# Mutating a minibinder against a Fis family transcriptional regulator

The target is a Fis family transcriptional regulator from Lachnospiraceae.

Target sequence: MRGKYKIVVKNNRLHYEFEIKRNITVIRGDSATGKTTLINMLRQSENLGASSGIEVVCSVPCRILEGPNWKLILENSSGTIFFTDEENTFINTEEFATAVKNSDNYYVLITRENLYNLPYSVEEIYGIHCSGKYHDTKKMYNQMYQIYSDYQELSTVAERRTGTNMRDSRWSRYWSGDGSSV

Starting binder: GPKKEVELLYEIDVTNLKDGGKKEQKMKVKDKDGDEYDVKAKVRKFKIDDDEYTVKMEIEIKKGDKTYKSEVLMDIEDDDDDDTLIVIRSKIKE

This is the structural model for those sequences.
């Protein structure tokens, strides 16, 4: 698989529309409801087909990846966009990272976790937000937006420096997330 | 009482990390008032394209019994001939 894929997931109340550009896309951010609903719609469409009232529009298959047989599924799949979420703890393993690297598939990972073992770009970290009604319909429009930044109001800012330069002129982009502890 | 905002400035050296490489860097970092913090960074670097890497950092800052955590993800254009330092400014509220 190469290039960009446009994905539409819709029913009579909701319209998700977004584009993925690399083999690994991470969806995170504050709206847990929007992410959970997307996964449930994809699962219902896969299980119920046309009777789900859910339309999934993409030039390649879109499937849910879940359960104990995930590795066997990946070994027998190609040219597929797999969606999975943080309930699937296998996404945190080096075994999954190896399977992703060795596969000919795209992955949309819906998680707030760092996914330390996966080689994804900062440019492919997205949030989902509702932007109001979709055109003339009563549907709620859900769009992805990139959440990386050179600057954030958060507690951590990073920049690259090389050798003798006080500030690197070479290209860099970053994302940071804050945590706290007791 | 009023909360103090602390700013820490430190560097993480990723020059010698190769594709999939890991390191841990421990530092003692002082704020502008001379108060010392223990900083630990877990770092992993991945090649994601020809001359393009992503650097993943998990940062832990300790002072006394308090711990502050953050994660930083940075895409960089890499050149094998140059040192690569990532300058981090951490702001924490006590």
């Amino acid at each position: 698989m190469r290039g960009k894929y446009k994905i539409v997931v819709k029913n009579n109340r909701l319209h998700y529309e977004f584009e993925i550009k690399r083999n690994i896309t991470v969806i995170r951010g504050d709206s847990a409801t929007g992410k959970t609903t997307l996964i449930n719609m994809l699962r219902q469409s896969e299980n119920l087909g046309a009777s789900s009232g859910i339309e999934v529009v993409c030039s390649v298959p879109c499937r849910i990846l879940e359960g104990p047989n995930w590795k066997l599924i990946l070994e027998n799949s190609s040219g597929t966009i797999f969606f999975t979420d943080e309930e699937n703890t296998f996404i945190n393993t080096e075994e999954f990272a190896t399977a992703v690297k060795n596969s000919d598939n795209y992955y949309v990972l819906i998680t707030r976790e760092n996914l330390y073992n996966l080689p994804y770009s900062v440019e492919e970290i997205y949030g989902i937000h509702c932007s109001g009604k979709y055109h003339d319909t009563k549907k709620m429009y859900n769009q992805m937006y990139q959440i990386y930044s050179d600057y954030q109001e958060l507690s951590t800012v990073a920049e690259r420096r090389t050798g003798t330069n006080m500030r690197d002129s070479r290209w860099s982009r970053y994302w940071s997330g804050d945590g706290s502890s007791v | 009482g009023p909360k103090k905002e602390v700013e820490l400035l430190y560097e993480i050296d990723v020059t010698n990390l190769k594709d999939g490489g890991k390191k841990e860097q421990k530092m003692k970092v002082k704020d502008k008032d001379g108060d010392e913090y223990d900083v630990k960074a877990k770092v992993r670097k991945f090649k994601i394209d020809d001359d393009e890497y992503t650097v993943k950092m998990e940062i832990e800052i300790k002072k006394g019994d308090k711990t502050y955590k953050s994660e930083v993800l940075m895409d960089i254009e890499d050149d094998d001939d140059d040192d690569t330092l990532i300058v981090i400014r951490s702001k924490i509220k006590e």

Nothing here is measured in a lab: every structure is a prediction, and every effect is judged from the computed interface.

## Strands 4 and 5 and the acidic loop

The first variant changes binder Thr54 to Leu and Asp82 to Tyr. Thr54, on strand 4, only grazes target Tyr120, and Asp82, in an acidic loop, has no lasting contact with the target. The variant is a poorer predicted binder than the starting design, which remains the reference, the design on which each new variant is built. It cannot be placed reliably on the target, so the contacts do not reveal which mutation is responsible.

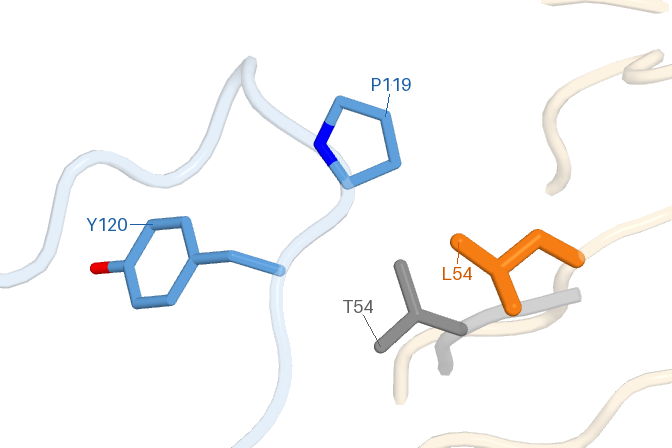
Thr54 to Leu beside target Pro119 and Tyr120, with the old side chain gray, the new one orange and target residues blue. Each close-up shows one of several predicted models, with close polar atoms joined by dashes; the discussion ignores those that don't recur across predictions.

Next come Leu9 to Ala, at a strand 1 position with no steady target contact, and Ser70 to Thr on strand 5, where the serine hydrogen-bonds to target Thr156. The pair is computed to be favorable and becomes the reference. Ala9 makes no steady contact either, whereas Thr70 rests against target Leu154 and hydrogen-bonds to the backbone of target Gly177. Binder Asp79 also gains a salt bridge to target Arg170. Threonine keeps a hydroxyl, adds a methyl and suits strands, which may explain the gain, although its effect is not isolated.

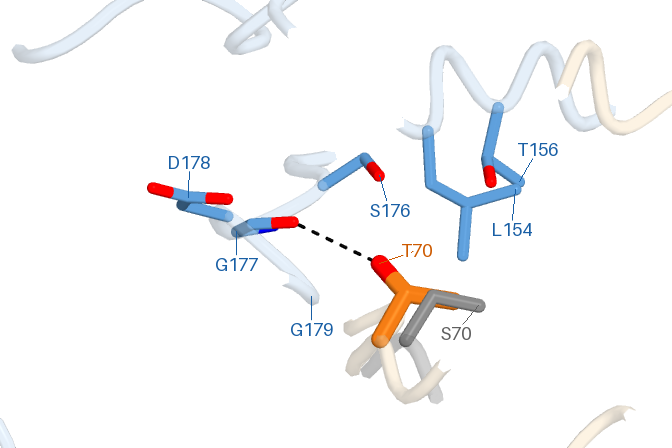
Ser70 to Thr, with target Leu154, Thr156 and Gly177.

Further along strand 5, Met74 to Lys replaces a side chain lying against target Ala158, Glu159, Arg160, Ser172 and Tyr174. The result is a far poorer predicted binder, with no dependable binding geometry. Lysine is similarly long and flexible, but its charged tip is probably costly to bury, especially near an arginine.

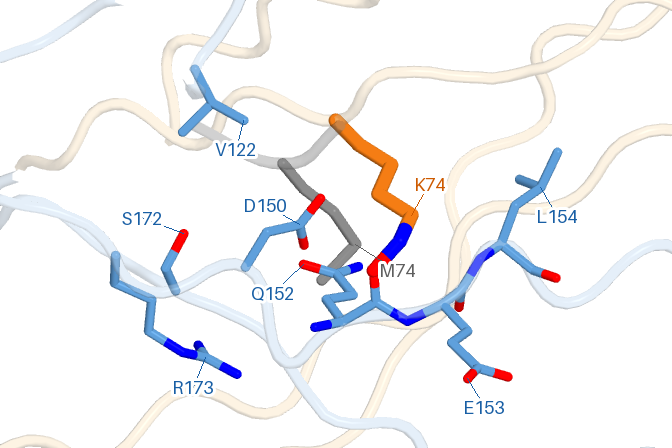
Met74 to Lys, with target Val122, Leu154, Ser172 and Arg173.

The neighboring mutation is Asp75 to Phe. The aspartate hydrogen-bonds to target Ser121 and the backbone of target Val122, and holds target Arg173 through both a salt bridge and backbone pairing. This change is computed to be strongly unfavorable, and no convincing complex emerges. A bulky ring cannot supply the side-chain hydrogen bonds and likely crowds this polar site.

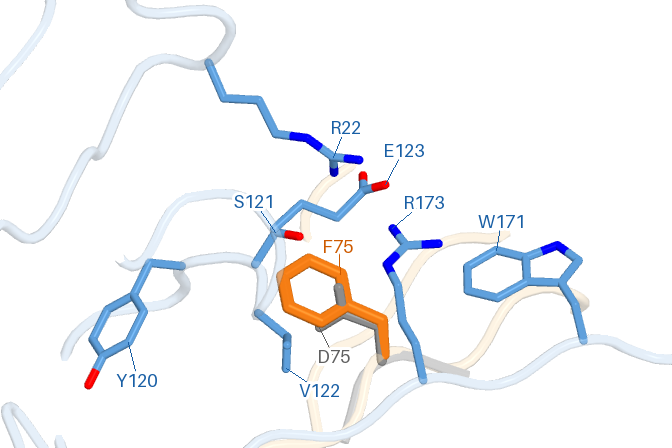
Asp75 to Phe, laid onto the reference's pose, with target Ser121, Val122 and Arg173.

## Strand 6, strand 5 and the loop between them

On strand 6, binder Val87 pairs its backbone with target Glu159 and leans on target Arg161. Mutating Val87 to Ala gives a much poorer predicted binder whose position on the target is uncertain. Alanine could make the same backbone bonds, so lost side-chain packing or its weaker preference for strands is the likelier cause.

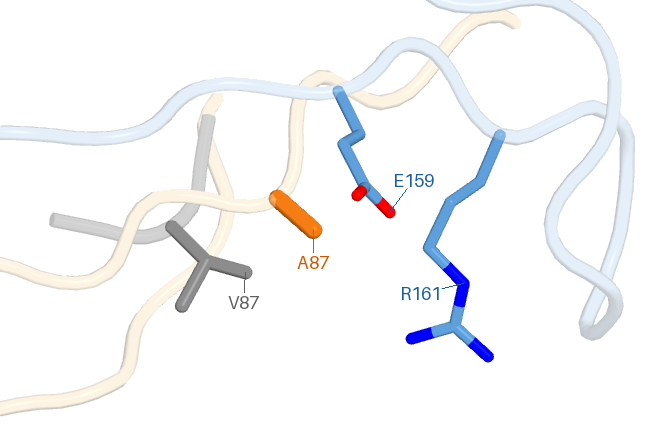
Val87 to Ala beside target Glu159 and Arg161.

Another variant combines Met74 to Phe, Asp79 to Gln and Val87 to Lys. In the reference, Met74 covers the patch around target Ala158 and Tyr174, Asp79 forms a salt bridge with target Arg170, and Val87 meets target Glu159 and Arg161. Together the mutations are computed to be unfavorable. A rigid ring at 74 or the missing charge at 79 could be the cause, but without a trustworthy complex neither can be singled out.

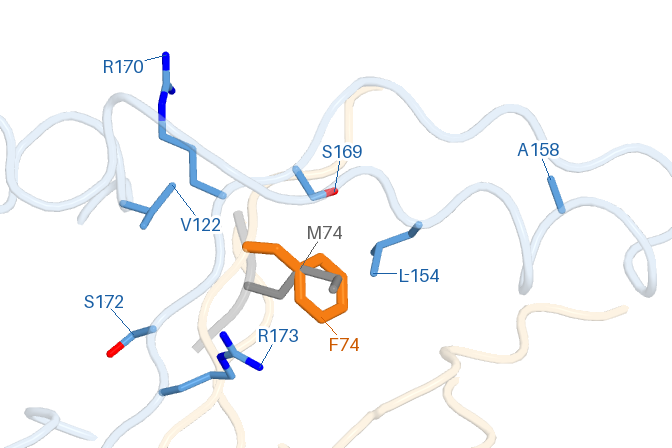
Met74 to Phe, with target Ala158, Ser172 and Arg173.

Ile61 to Phe, at a strand 4 position without a regular target partner, is paired with Asp75 to Gln, at the residue bonded to target Ser121, Val122 and Arg173. This variant is a poorer predicted binder and finds no clear placement. Glutamine can form hydrogen bonds, but its extra methylene may carry the amide past its partners. Phe61 might also disturb the binder's own fold.

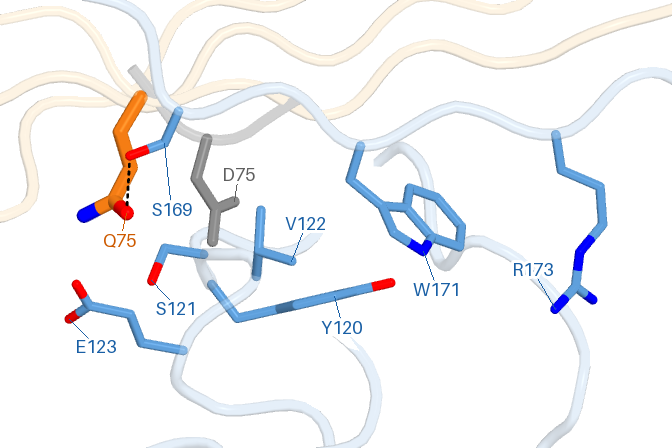
Asp75 to Gln among target Ser121, Val122 and Arg173.

In the loop, Asp78 to Asn removes the charge from a residue that only brushes target Arg160 and Arg170. Predicted binding is essentially unchanged, and the reference keeps Asp78. Asn78 has no steady partner, and some contacts elsewhere fade, including that of binder Glu58 with target Tyr116. The charge at 78 seems to contribute little.

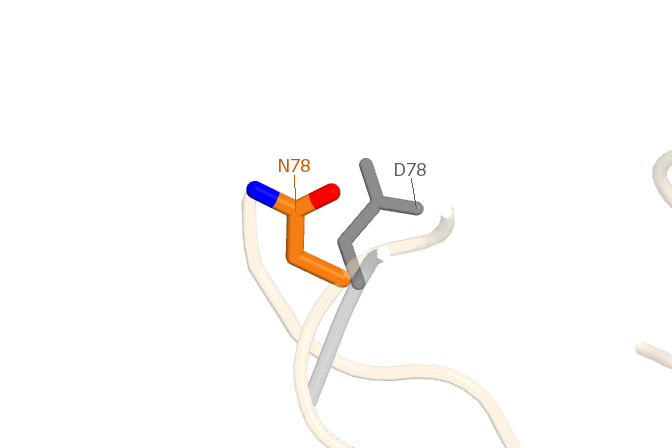
Asp78 to Asn, with no target residue near enough to be drawn.

## Around target Asn114 to Val122

Arg44 to Asp reverses a charge on binder strand 3. The arginine forms a salt bridge with target Glu94, lies against target Tyr116 and hydrogen-bonds to target Asn117. The mutation is computed to be highly unfavorable, leaving no well-defined complex. Aspartate is probably too short for these contacts, and it offers a negative charge to a site containing a glutamate.

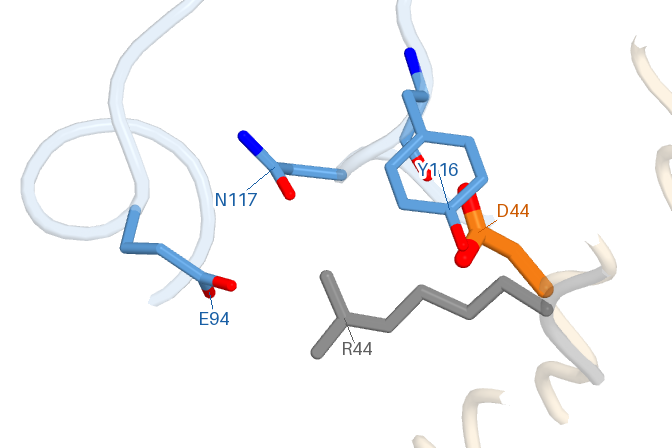
Arg44 to Asp, laid onto the reference's pose, with target Glu94, Tyr116 and Asn117.

On strand 5, Glu71 to Phe replaces a residue that forms a salt bridge with target Arg28, touches target Asn114 and Trp175, and pairs its backbone with target Gly177. The variant is a better predicted binder and takes over as the reference. Phe71 sits against target Asn114, while binder Glu58 loses its contact there. The contacts alone do not explain the gain; perhaps a ring is easier to shield from water here than a carboxylate.

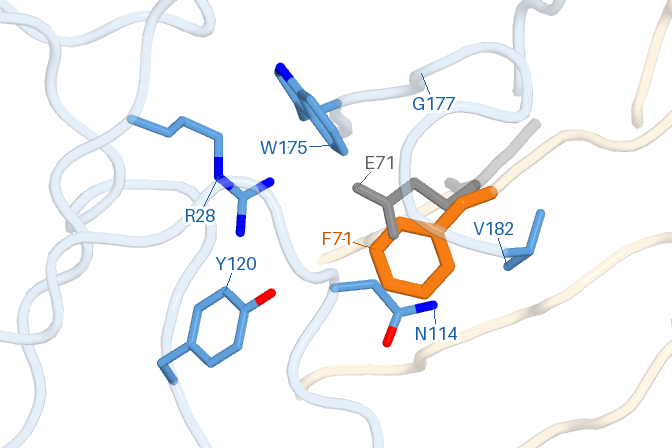
Glu71 to Phe, with target Arg28, Asn114, Trp175 and Gly177.

Three strand 5 mutations then come together: Leu73 to Ala, Asp75 to Asn and Glu77 to Pro. Leu73 contacts target Tyr120 and Val122, Asp75 hydrogen-bonds to target Ser121 and Val122, and the Glu77 backbone bonds to target Arg160. The combination is computed to be favorable, and all three are carried forward.

Ala73 now makes only glancing contacts, Asn75 preserves the hydrogen bonds, and Pro77 rests on target Arg160. The binder also shifts, bringing its Lys42, Asp49 and Thr54 to target Tyr116, Arg22 and Pro119, respectively. Asparagine has the reach of aspartate, so size and hydrogen bonding appear to matter more than charge at 75. The gain cannot be assigned to any one mutation.

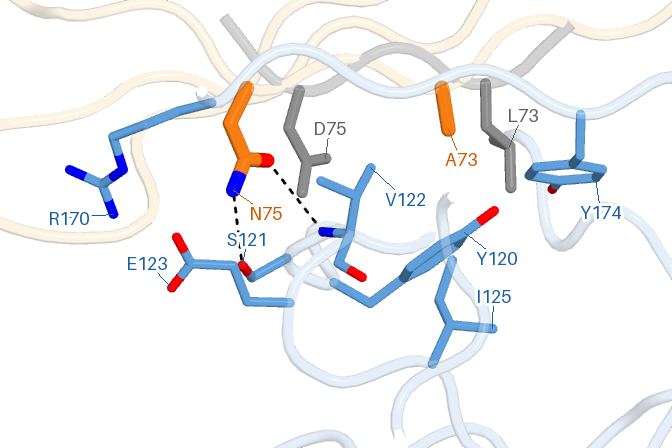
Asp75 to Asn and Leu73 to Ala, with target Tyr120, Ser121, Val122 and Tyr174.

The following variant carries Arg44 to Pro and Lys56 to Arg. Arg44 still engages target Glu94, Tyr116 and Asn117, while Lys56, on strand 4, lies against target Tyr116 and Tyr120 and bonds to the latter's backbone. It is a far poorer predicted binder, with no reliable docking arrangement. Proline removes the arginine's interactions and tends to disrupt strands, a plausible cause given the earlier result at 44, though Arg56 may contribute.

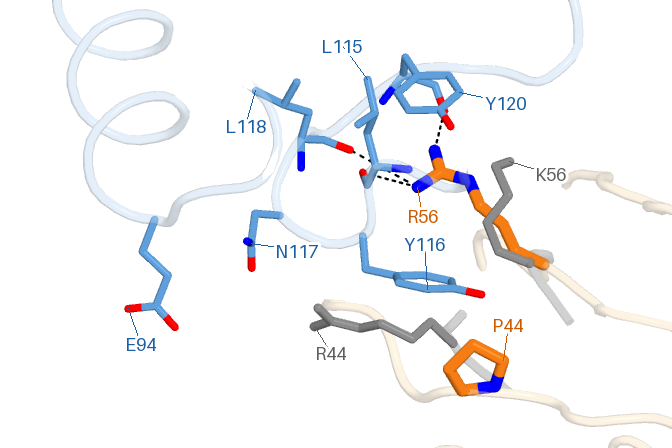
Lys56 to Arg and Arg44 to Pro, with target Glu94, Tyr116, Asn117 and Tyr120.

Glu52 to Asp and Glu58 to Asp shorten two acids on strand 4, and Phe71 to Met accompanies them. Glu52 forms a salt bridge with target Arg22, Glu58 touches target Tyr116, and Phe71 meets target Asn114 and Tyr116. The computed effect is strongly unfavorable, and the binder's placement becomes unclear. These conservative-looking changes may cost reach or the ring's flat packing surface, but their effects cannot be separated.

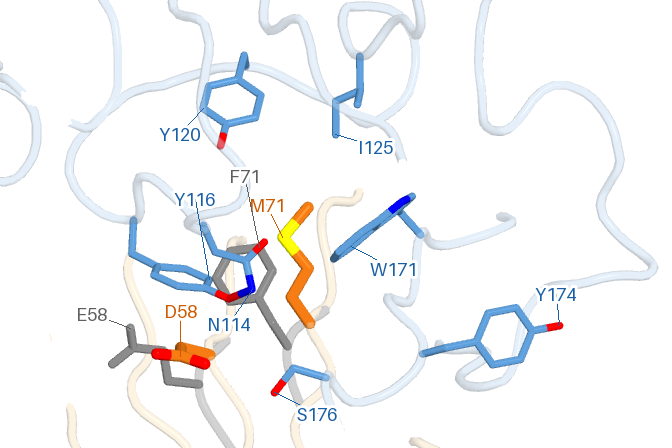
Phe71 to Met and Glu58 to Asp, with target Asn114, Tyr116 and Tyr120.

Lys56 to Ile, on its own, alters the residue that contacts target Tyr116 and Tyr120 and bonds to the target backbone. This makes a poorer predicted binder. Ile56 still touches both tyrosines but has no side-chain hydrogen-bond donor, and binder Phe71 loses contact with target Tyr116. Packing alone therefore seems insufficient at 56.

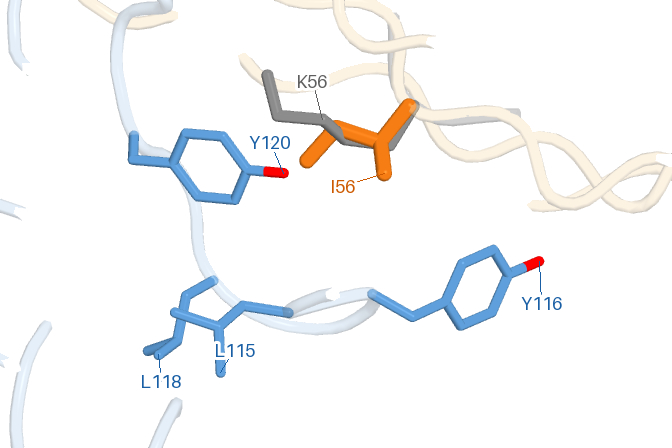
Lys56 to Ile, with target Leu115, Tyr116, Leu118 and Tyr120.

## The tyrosine patch and the target strand bearing Glu159 to Arg161

Lys56 to His changes the same position against the two target tyrosines, this time together with Val87 to Arg, where the valine meets target Glu159 and Arg161. A better predicted binder results, and it becomes the reference.

His56 touches both tyrosines and hydrogen-bonds to the backbone of target Leu115 and Tyr116. Arg87 keeps the backbone pairing and adds a salt bridge to target Glu159, despite lying near the like charge of target Arg161. Elsewhere, binder Glu58 and Thr70 gain hydrogen bonds to target Asn114 and Asp178, respectively. Each new side chain combines packing with a polar interaction, so either or both may be responsible.

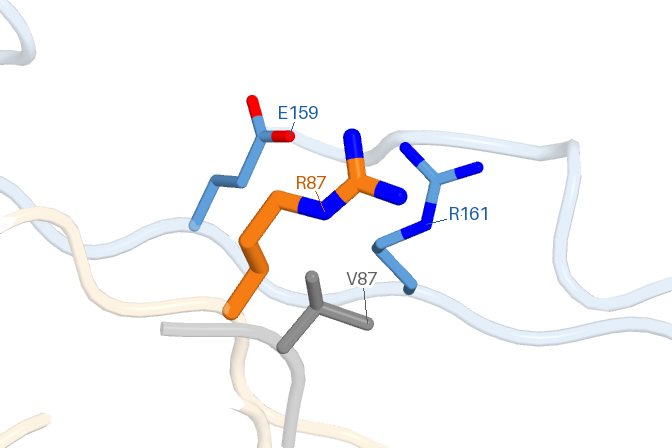
Val87 to Arg beside target Glu159 and Arg161.

Next, Glu11 to Trp on strand 1 joins Ala73 to Met on strand 5. Glu11 forms a salt bridge with target Arg161, and Ala73 pairs its backbone with target Trp175. The pair is computed to be unfavorable. Trp11 rests on target Glu159 without the salt bridge, while Met73 reaches target Tyr120, Ser121 and Ile125. The binder shifts, and its Thr54 loses contacts with target Pro119 and the Tyr120 backbone. The added packing may not repay the lost charge pair or the displacement.

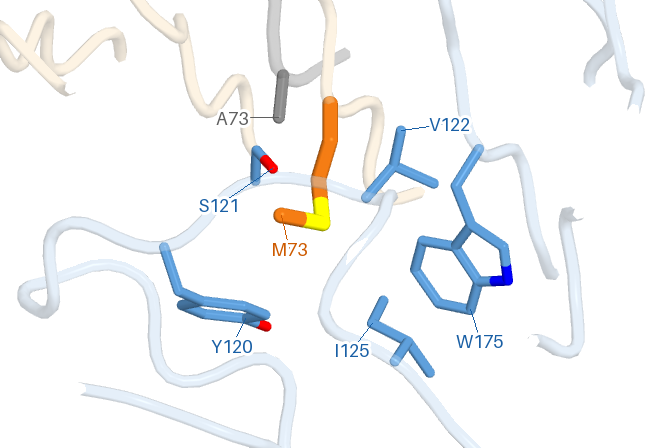
Ala73 to Met, with target Tyr120, Ser121, Ile125 and Trp175.

Ala73 to Asn and Arg87 to Asn place amides at positions whose backbones pair with target Trp175 and Glu159; Arg87 also has its salt bridge to that glutamate. The computed effect is neutral, so the reference stands. Asn73 hydrogen-bonds to target Arg28, Asn114 and Tyr120. Asn87 gives up the salt bridge but retains backbone pairing and contact with target Arg161. A gain at one site may offset a loss at the other, or both changes may matter little.

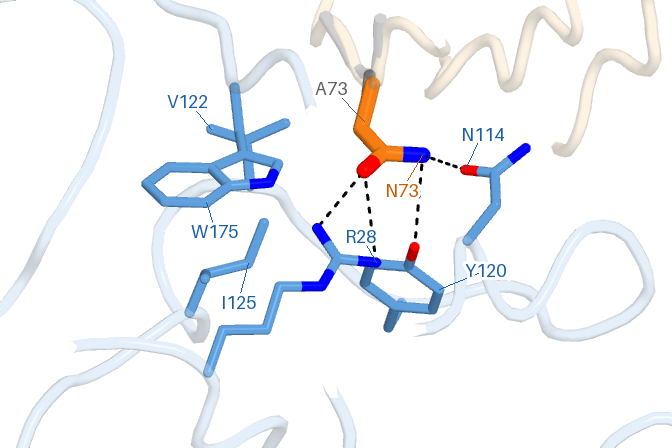
Ala73 to Asn, with target Arg28, Asn114, Tyr120 and Trp175.

Ile76 to Leu moves the branch point of a strand 5 side chain that lies against target Arg160. The variant is neither a better nor a poorer predicted binder, and Ile76 stays. Leu76 makes the same contact, suggesting that either shape can cover this part of the arginine.

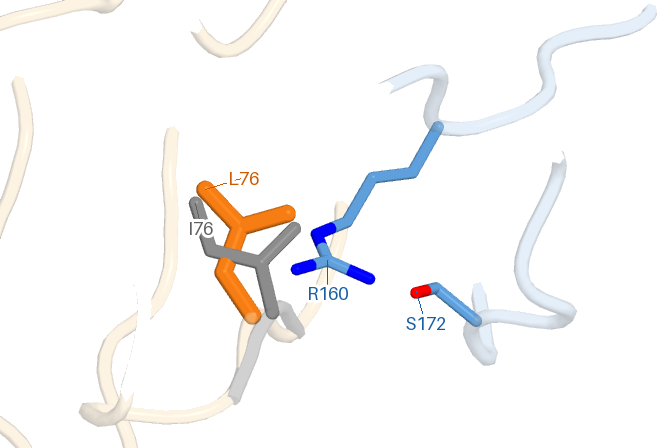
Ile76 to Leu, with target Arg160 and Ser172.

## The whole interface

The best design is the reference established by Lys56 to His and Val87 to Arg. It also carries Leu9 to Ala, Ser70 to Thr, Glu71 to Phe, Leu73 to Ala, Asp75 to Asn and Glu77 to Pro. It is a far better predicted binder than the starting design, and its interface is modelled with confidence.

Final binder: GPKKEVELAYEIDVTNLKDGGKKEQKMKVKDKDGDEYDVKAKVRKFKIDDDEYTVHMEIEIKKGDKTYKTFVAMNIPDDDDDDTLIRIRSKIKE

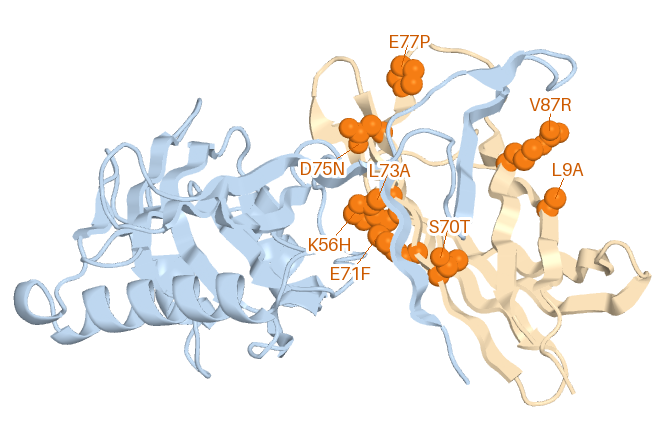
The final complex, with the target pale blue, the binder pale orange and side chains that differ from the start as orange spheres.

The predictions favor a binder that pairs backbone to backbone with this target, laying strand 5 along target Arg173 to Ser181 and strand 6 along target Ser155 to Arg161. On strand 5 they favor Phe at 71, the only gain traced to a single mutation, along with Met at 74 and a short hydrogen-bonding residue, Asn or Asp, at 75. Thr70, Ala73 and Pro77 belong to favorable combinations, and position 76 accepts Ile or Leu. Binder position 87 appears to need enough side chain to reach target Arg161, as Val, Arg and Asn do.

Facing the target loop around Tyr116, the predictions favor Arg at binder position 44 and a residue at 56, such as His or Lys, that both touches the tyrosines and bonds to the target backbone. The single changes they argue against are Asp at 44, Ile at 56, Lys at 74, Phe at 75 and Ala at 87. Pro at 44, Gln at 75, shorter acids at 52 and 58, and Trp at 11 with Met at 73 also warrant caution, although that evidence comes only from combined mutations.